# Substitutions in an antibody Fv directed at MazF

The target is the mRNA interferase MazF from Actinomycetes.

Target sequence: MRGDIYELKSSPGAKGHEQRGPRFAVILQSDALLTSTVIAAPTSTSARAAGHRPEIRIGEERTRVLVEQVQAIDPEKCFGPLAGRLNRSEMEEIDDALKRVLGLSAPW

Starting Fv, numbered sequentially along each chain: VH: EVQLVESGAEVKKPGSSVKVSCKASGYTFGDYTIHWVRQAPGQGLEWMGGIITRLGEPYYAQKFQGRVTITADESTSTAYMELSSLRSEDTAVYYCARTPLQQGYHFDVWGQGTTVTVSS VL: QSALTQPASVSGSLGQSVTISCTGTSSDVGRLVGVSWYQQHPGKAPNLMIYEDTRASGVSNRFSGSKSGNTASLTISGLQAEDEADYYCSSKVSFWTFVFGGGTKLTVL

Predicted complex (target, then binder):
């Protein structure tokens, strides 16, 4: 589960701005925590590069994980086909990004 | 020794229900998902559904939605599959199998299978 | 209709190699992530052989798995009589669902 990449379902009523939403989501939730929704972050090829937006590969395509947009997602409503799985290096980069985005690396 | 042991063969009449058990041993039951896979005579494997054993949360193939109930009892390390409104085409061998909860999509251990025969 | 298509049968002679294919037949199957292969002898439960490109514990190095595009392949080299069995692929196709291919009967001549 953690590290799995799912395609996101297209909105049935999408207009004029086709493919404006994220194409994929990456599962970030601990496998020990199983809930009806899952914590995931969307991807984007058009988002600006940032240290908290690690690059990953899905097949031949490269994309950025928008770790700052981590959210709870209903997998039944929102997830389409399984598209891939993070490798160890990618997971480590996302873990570092999560710590930065959530302020877990700084003394409080 | 990791094992999944299923209950014995059943002969059922059309319209009745069957409940098959799958007792796990040799591993931590809550670290795996239990699935049910059936095989009609001379046919292939058909995935029916599974259960996240730690949460007791089942999920089903659309074909079986409404007729199958999958449950688990963590205290006895046992999963159950109940199929209702039986028809002759439900005659099959019913397997339980496990997948790792983390980073696994493979059925690494299988039960021996339970033969269910539906006839009048 | 199965989302994973396998040939109904393949055959090979002792000592030769055979390849069994498993092809995604719809866009919903996606990229065949997490493909695994099972061997089943008559009257027995299926046995895990390969998951992705990894051999299950105790499986001969004569068995290997690969994937290209929407087709996964199981290759068996140095065919032996005990390799005669049915072979199934499976994949996780969505968050909740798994699918098996229709199965391939391997005959060793």
């Amino acid at each position: 589960m953690r590290g799995d990449i799912y395609e996101l379902k297209s909105s049935p009523g999408a207009k004029g701005h086709e493919q404006r939403g994220p194409r994929f989501a990456v599962i970030l939730q601990s496998d020990a925590l199983l809930t009806s929704t899952v914590i995931a972050a969307p991807t984007s090829t058009s988002a600006r590069a940032a240290g908290h937006r690690p690059e990953i590969r899905i097949g031949e395509e490269r994309t950025r994980v928008l770790v700052e947009q981590v959210q709870a997602i209903d997998p039944e409503k929102c997830f389409g086909p399984l598209a891939g799985r993070l490798n160890r290096s990618e997971m480590e980069e996302i873990d570092d990004a999560l710590k930065r985005v959530l302020g877990l690396s700084a003394p409080w | 020794e990791v094992q999944l042991v299923e209950s014995g063969a059943e002969v059922k009449k059309p319209g009745s229900s069957v409940k098959v058990s799958c007792k796990a041993s040799g591993y931590t039951f809550g670290d795996y998902t239990i699935h049910w896979v059936r095989q009609a005579p001379g046919q292939g494997l058909e995935w029916m559904g599974g259960i996240i054993t730690r949460l007791g949360e089942p999920y089903y193939a659309q074909k079986f939605q409404g007729r199958v109930t999958i449950t688990a009892d963590e205290s006895t390390s046992t999963a159950y599959m109940e199929l209702s409104s039986l028809r002759s085409e439900d005659t099959a061998v019913y397997y339980c199998a496990r997948t790792p909860l983390q980073q696994g999509y493979h059925f690494d251990v299988w039960g021996q299978g339970t033969t269910v025969t539906v006839s009048s | 209709q199965s989302a994973l298509t396998q040939p109904a049968s393949v055959s090979g002679s002792l000592g030769q190699s055979v390849t069994i294919s498993c092809t995604g037949t719809s866009s919903d199957v996606g990229r065949l992530v997490g493909v695994s292969w099972y061997q089943q002898h008559p009257g027995k439960a299926p046995n895990l052989m390969i998951y992705e490109d990894t051999r299950a514990s105790g499986v001969s190095n004569r068995f290997s798995g690969s994937k290209s595009g929407n087709t996964a392949s199981l290759t068996i080299s140095g065919l032996q009589a005990e390799d005669e069995a049915d072979y199934y692929c499976s994949s996780k196709v969505s968050f909740w669902t798994f699918v098996f291919g229709g199965g391939t009967k391997l005959t060793v001549l």

All structures and outcomes described here are computed predictions, and none has been confirmed by experiment.

## Light-chain V33L

With light-chain V33L, the Fv is expected to be a weaker binder than its parent, the starting design. The CDR-L1 valine rests against target L82, A83 and G84. The leucine candidate cannot be placed reliably, so crowding by the longer side chain is only a possible explanation.

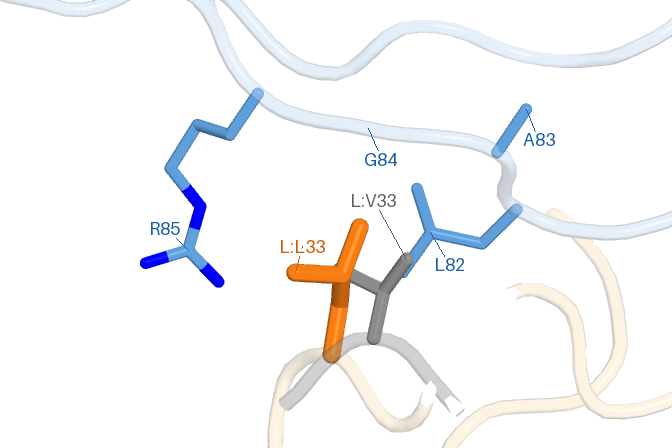
Light-chain V33L beside target L82, A83, G84 and R85, with the old side chain gray, the new one orange and target residues blue. Each close-up shows one of several predicted models, with close polar atoms joined by dashes; only those that persist from model to model count as bonds in the text.

## Light-chain D28K

Light-chain D28K leaves predicted binding about the same. The CDR-L1 aspartate grazes target P81, and the lysine only brushes target E7. So peripheral a position appears to accept either charge, and the parent is kept.

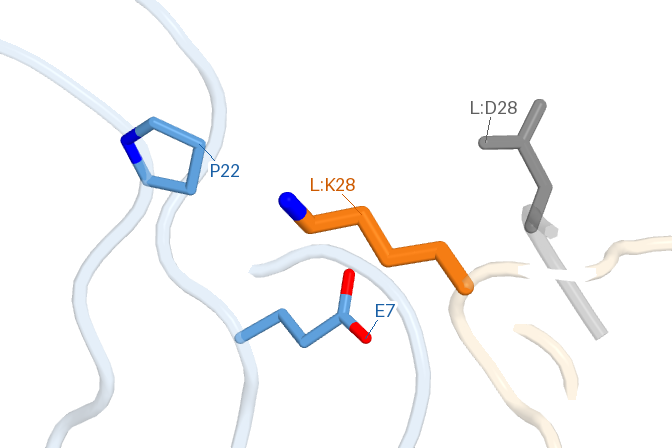
Light-chain D28K near target E7 and P22, with the old binder overlaid on the new pose.

## Heavy-chain L55V

Heavy-chain L55V is expected to give a weaker binder. The CDR-H2 leucine lies against target L34, a hydrophobic loop residue. Valine may be too short to do likewise, although this candidate yields no dependable structure to confirm it.

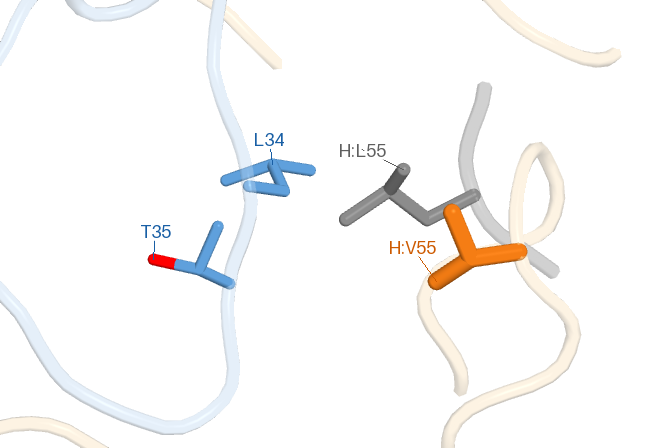
Heavy-chain L55V beside target L34 and T35.

## Heavy-chain P100Y

The heavy-chain P100Y candidate is expected to be a much stronger binder and becomes the parent. The CDR-H3 proline has no consistent target contact, and tyrosine only skims target D31 and A32.

The larger changes involve its heavy-chain neighbors: L101 meets target A32, Q102 trades contact with target D31 for a hydrogen bond to the target T35 backbone, and Y105 hydrogen-bonds to target R85. Removing proline's backbone constraint may let the loop settle more favorably.

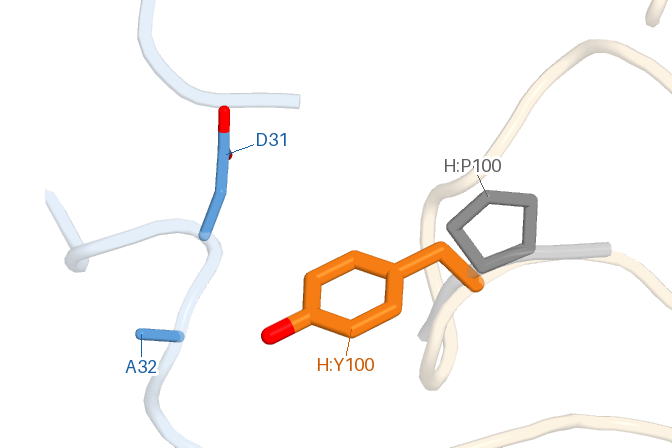
Heavy-chain P100Y near target D31 and A32, with the old binder overlaid on the new pose.

## Light-chain F95L

A much weaker binder is expected from light-chain F95L. The CDR-L3 phenylalanine nestles among target Y6, V38, P75 and F79. No reliable arrangement emerges for leucine, which plausibly lacks the broad, flat surface suited to this partly aromatic pocket.

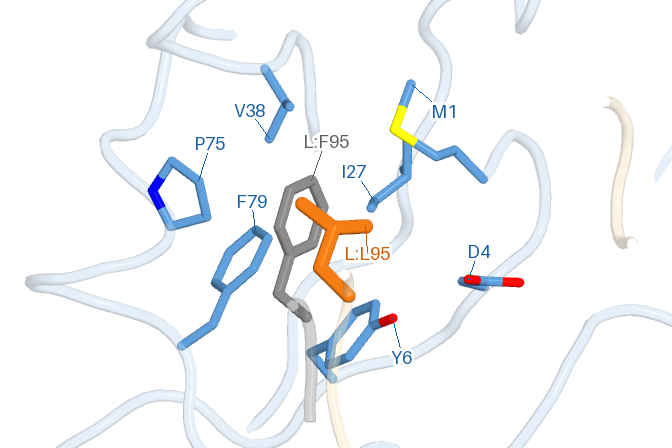
Light-chain F95L among target residues including Y6, V38, P75 and F79.

## Light-chain K92S

Light-chain K92S is predicted to weaken binding sharply. The CDR-L3 lysine leans on target L82, presumably through its aliphatic stem. Serine has no such reach, but the candidate's placement is too uncertain to establish the cause.

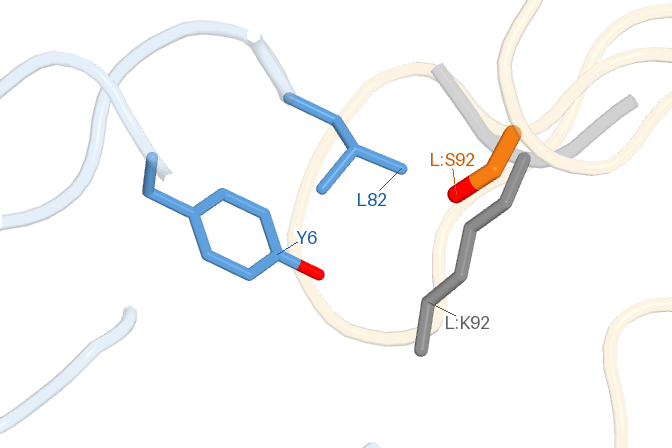
Light-chain K92S beside target Y6 and L82.

## Light-chain S94V

Carrying light-chain S94V, the Fv is expected to be a far weaker binder. The CDR-L3 serine lightly contacts target Y6, G80 and L82, whereas valine presses on Y6 and the binder shifts.

New contacts appear, including a salt bridge from light-chain K92 to target D4. However, heavy-chain R54 and L101 leave target L34, and heavy-chain Q102 loses its bond to target T35. The added bulk may lever the heavy chain off that loop.

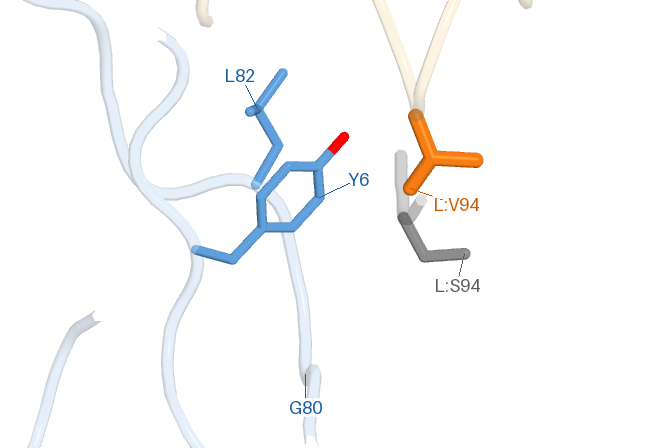
Light-chain S94V beside target Y6, G80 and L82.

## Heavy-chain Q102G

Heavy-chain Q102G is expected to produce a weaker binder. The CDR-H3 glutamine contacts target L34 and hydrogen-bonds to the target T35 backbone, while glycine holds no lasting contact. Heavy-chain L55 and Y105 also separate from target L34 and L82, respectively, suggesting that glutamine helps seat the wider interface.

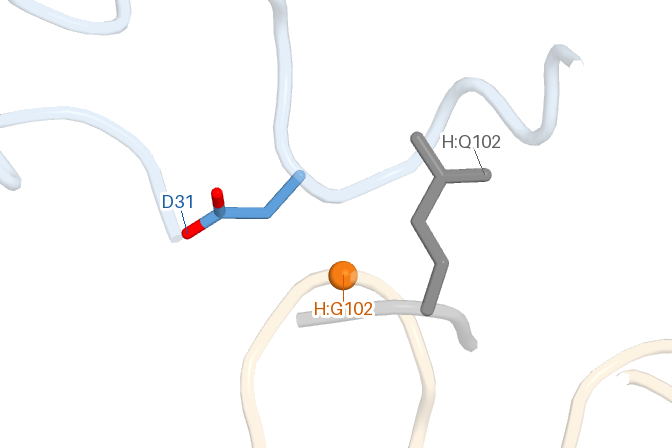
Heavy-chain Q102G near target D31, with the old binder overlaid on the new pose.

## Heavy-chain E57K + Q103Y

Together, heavy-chain E57K + Q103Y are expected to make a stronger binder, and both are carried forward. In CDR-H2, a glutamate that just reaches target S36 becomes a lysine salt-bridged to target E76. In CDR-H3, tyrosine gives up glutamine's hydrogen bond to the target M1 backbone but spans target M1 and D31.

Heavy-chain Q102 also gains a bond to the target L33 backbone. Charge complementarity and broader packing may both help, but their contributions cannot be separated.

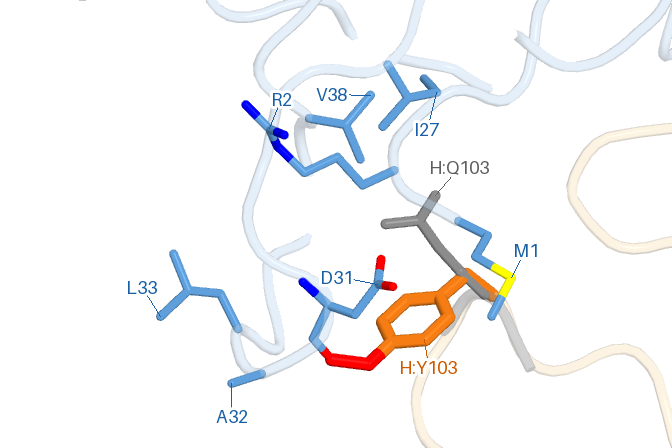
Heavy-chain Q103Y among target residues including M1, D31, A32 and L33.

## Light-chain S27D + W96R

The light-chain S27D + W96R candidate is expected to be a weaker binder. Neither residue at CDR-L1 position 27 steadily engages the target. In CDR-L3, tryptophan covers target P75 and E76, whereas arginine forms a salt bridge with E76.

Other contacts rearrange, and light-chain R31 loses its hydrogen bond to the target A83 backbone. The charge pair may not repay the lost aromatic packing, though neither substitution is tested alone.

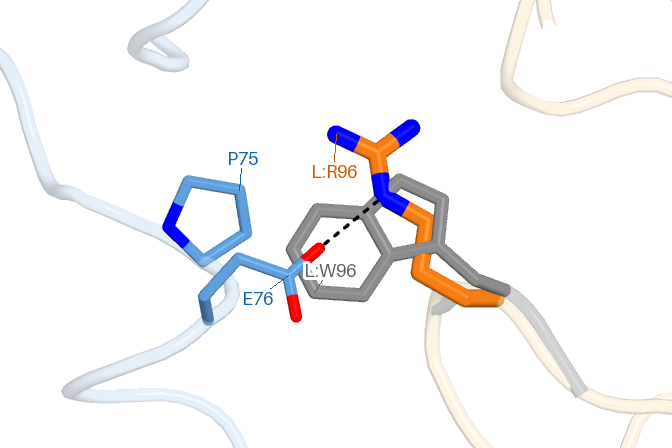
Light-chain W96R beside target P75 and E76.

## Light-chain G30Y

No appreciable change in binding is predicted for light-chain G30Y, and the parent stays. The CDR-L1 glycine shares a main-chain hydrogen bond with target L82, while tyrosine merely grazes target A83. Light-chain R31 also loses its bond to the target A83 backbone. The contacts do not explain why these losses cost so little.

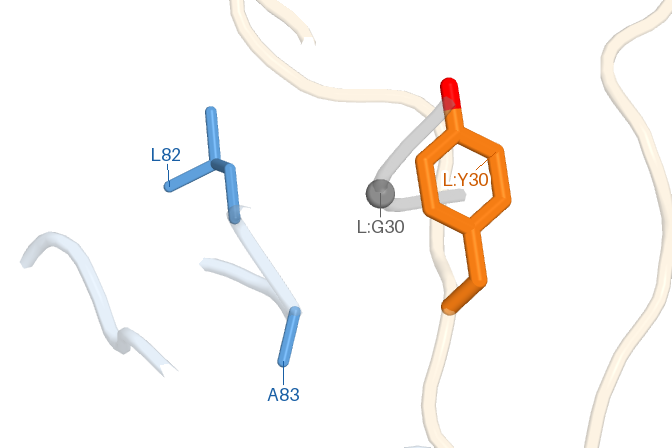
Light-chain G30Y beside target L82 and A83.

## Heavy-chain G30Y + light-chain F95V

Heavy-chain G30Y + light-chain F95V is expected to yield a much weaker binder. The CDR-H1 position only brushes target L34 before and after. The light-chain valine retains target Y6, P75 and F79 but misses V38, and CDR-H3 loses contacts with target D31 and L33. An underfilled pocket would agree with the F95L result, although the heavy-chain substitution may contribute.

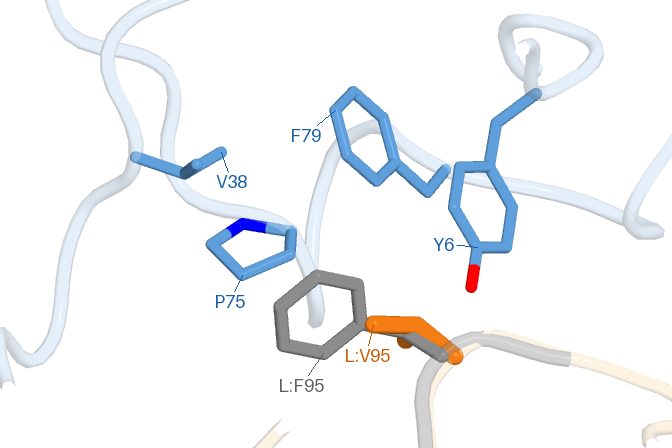
Light-chain F95V among target Y6, V38, P75 and F79.

## Heavy-chain Y105H

The heavy-chain Y105H candidate is expected to bind about as well as the parent and is not retained. Both CDR-H3 rings lie against target M1, and histidine adds a hydrogen bond to target D4. Neither this bond nor the contacts gained elsewhere bring an evident benefit.

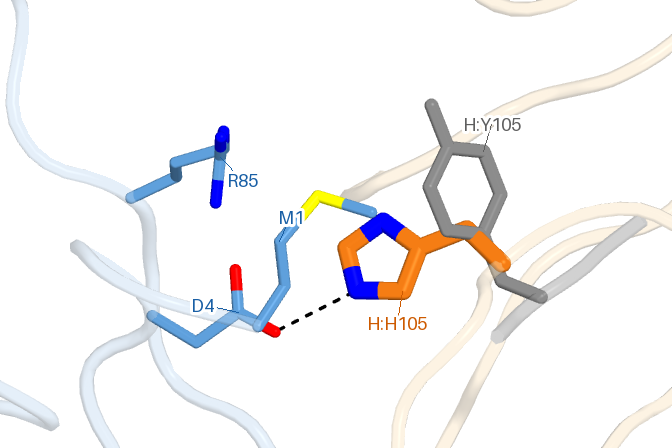
Heavy-chain Y105H beside target M1, D4 and R85.

## Light-chain W96Y

A stronger binder is expected from light-chain W96Y, which joins the parent. Tyrosine sits against target P75 and E76 just as tryptophan does, so the contacts do not account for the gain. The smaller ring may simply fit this helical patch better.

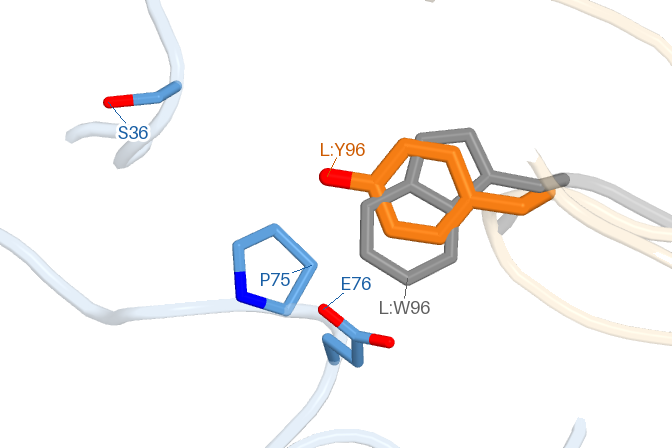
Light-chain W96Y beside target S36, P75 and E76.

## Light-chain K92W

Light-chain K92W is expected to make the Fv a far weaker binder. In this parent, lysine only skirts target Y6 and L82, whereas tryptophan hydrogen-bonds to the former and rests on the latter. Meanwhile, heavy-chain L55, L101 and Q102 lose contacts with target S36, A32 and L33, respectively. The bulky ring seems to gain local contact at the heavy chain's expense.

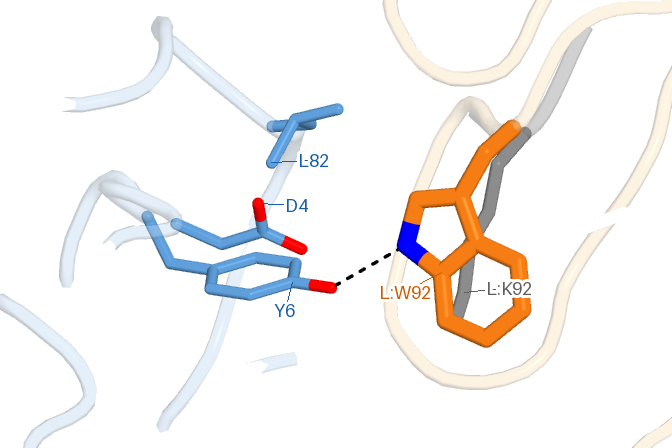
Light-chain K92W beside target D4, Y6 and L82.

## Heavy-chain Q102W

With heavy-chain Q102W, binding is expected to weaken. Tryptophan keeps the contact with target L34 but lacks glutamine's hydrogen bonds to the backbone of target L33 and T35. Since glycine also fares worse, the amide's bonding probably matters more than bulk.

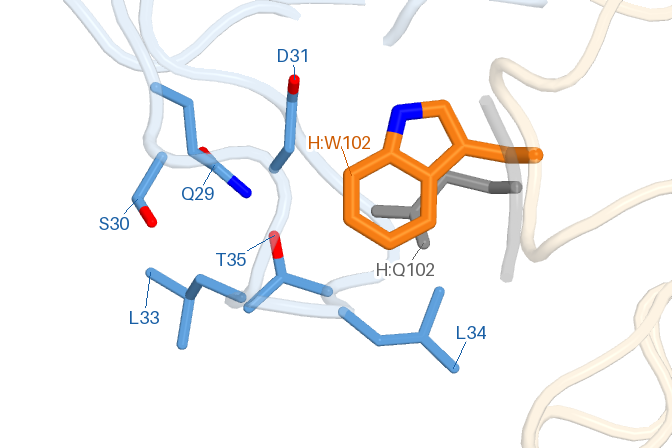
Heavy-chain Q102W near target residues including L33, L34 and T35.

## Heavy-chain Y105F

Predicted binding is essentially unchanged by heavy-chain Y105F, so the parent stands. Here tyrosine contacts target M1 and R85 and hydrogen-bonds to target D4 and R85, while phenylalanine keeps only M1. Together with the histidine result, this suggests that a ring against target M1 suffices.

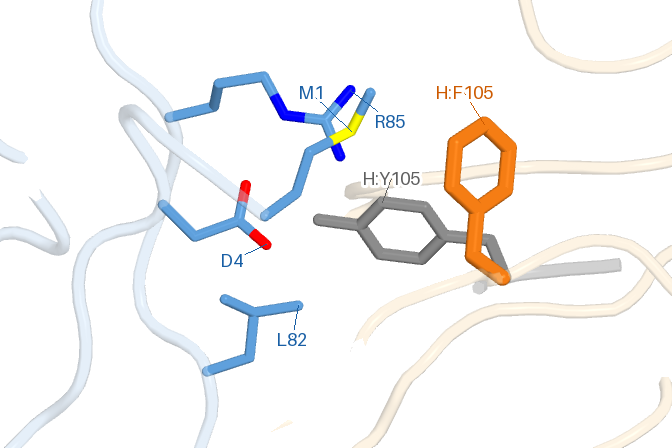
Heavy-chain Y105F beside target M1, D4, L82 and R85.

## Light-chain F95A

The light-chain F95A candidate is expected to be a much weaker binder. Alanine still meets target P75 and F79 but no longer reaches Y6 or V38, and contacts shift in both binder chains. As with leucine and valine, a smaller aliphatic group appears unable to fill the pocket.

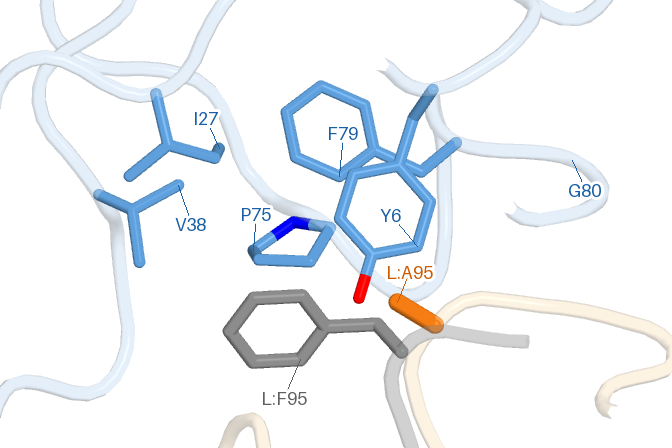
Light-chain F95A among target residues including Y6, V38, P75 and F79.

## Heavy-chain E57K + P100Y + Q103Y with light-chain W96Y

The best design overall combines these substitutions. Its interface is modelled with confidence, and it is expected to be a much stronger binder than the starting Fv.

Final sequence: VH: EVQLVESGAEVKKPGSSVKVSCKASGYTFGDYTIHWVRQAPGQGLEWMGGIITRLGKPYYAQKFQGRVTITADESTSTAYMELSSLRSEDTAVYYCARTYLQYGYHFDVWGQGTTVTVSS VL: QSALTQPASVSGSLGQSVTISCTGTSSDVGRLVGVSWYQQHPGKAPNLMIYEDTRASGVSNRFSGSKSGNTASLTISGLQAEDEADYYCSSKVSFYTFVFGGGTKLTVL

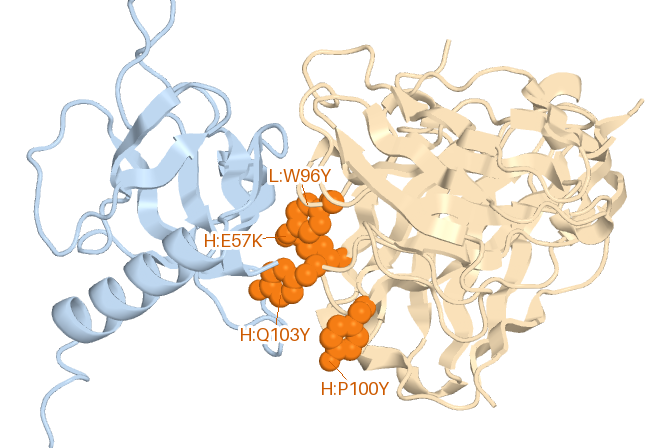
The final complex, with the target pale blue, the binder pale orange and side chains that differ from the start as orange spheres.

On the light chain, the predictions favor phenylalanine at 95, filling the pocket of target Y6, V38, P75 and F79, and tyrosine at 96 against target P75 and E76. They also favor retaining light-chain V33, K92 and S94 near target L82.

On the heavy chain, they favor a close hold on the target loop from D31 to S36, with tyrosine over proline at 100, a backbone-bonding glutamine at 102 and leucine over valine at 55. Heavy-chain K57, opposite target E76, and heavy-chain Y103 are favored as a pair.

Heavy-chain 105 and light-chain 28 and 30 tolerate the substitutions tried. The predictions argue against shrinking light-chain 95, removing the amide at heavy-chain 102, shortening light-chain 92, or adding bulk at light-chain 33, 92 or 94, even where doing so creates a new local contact.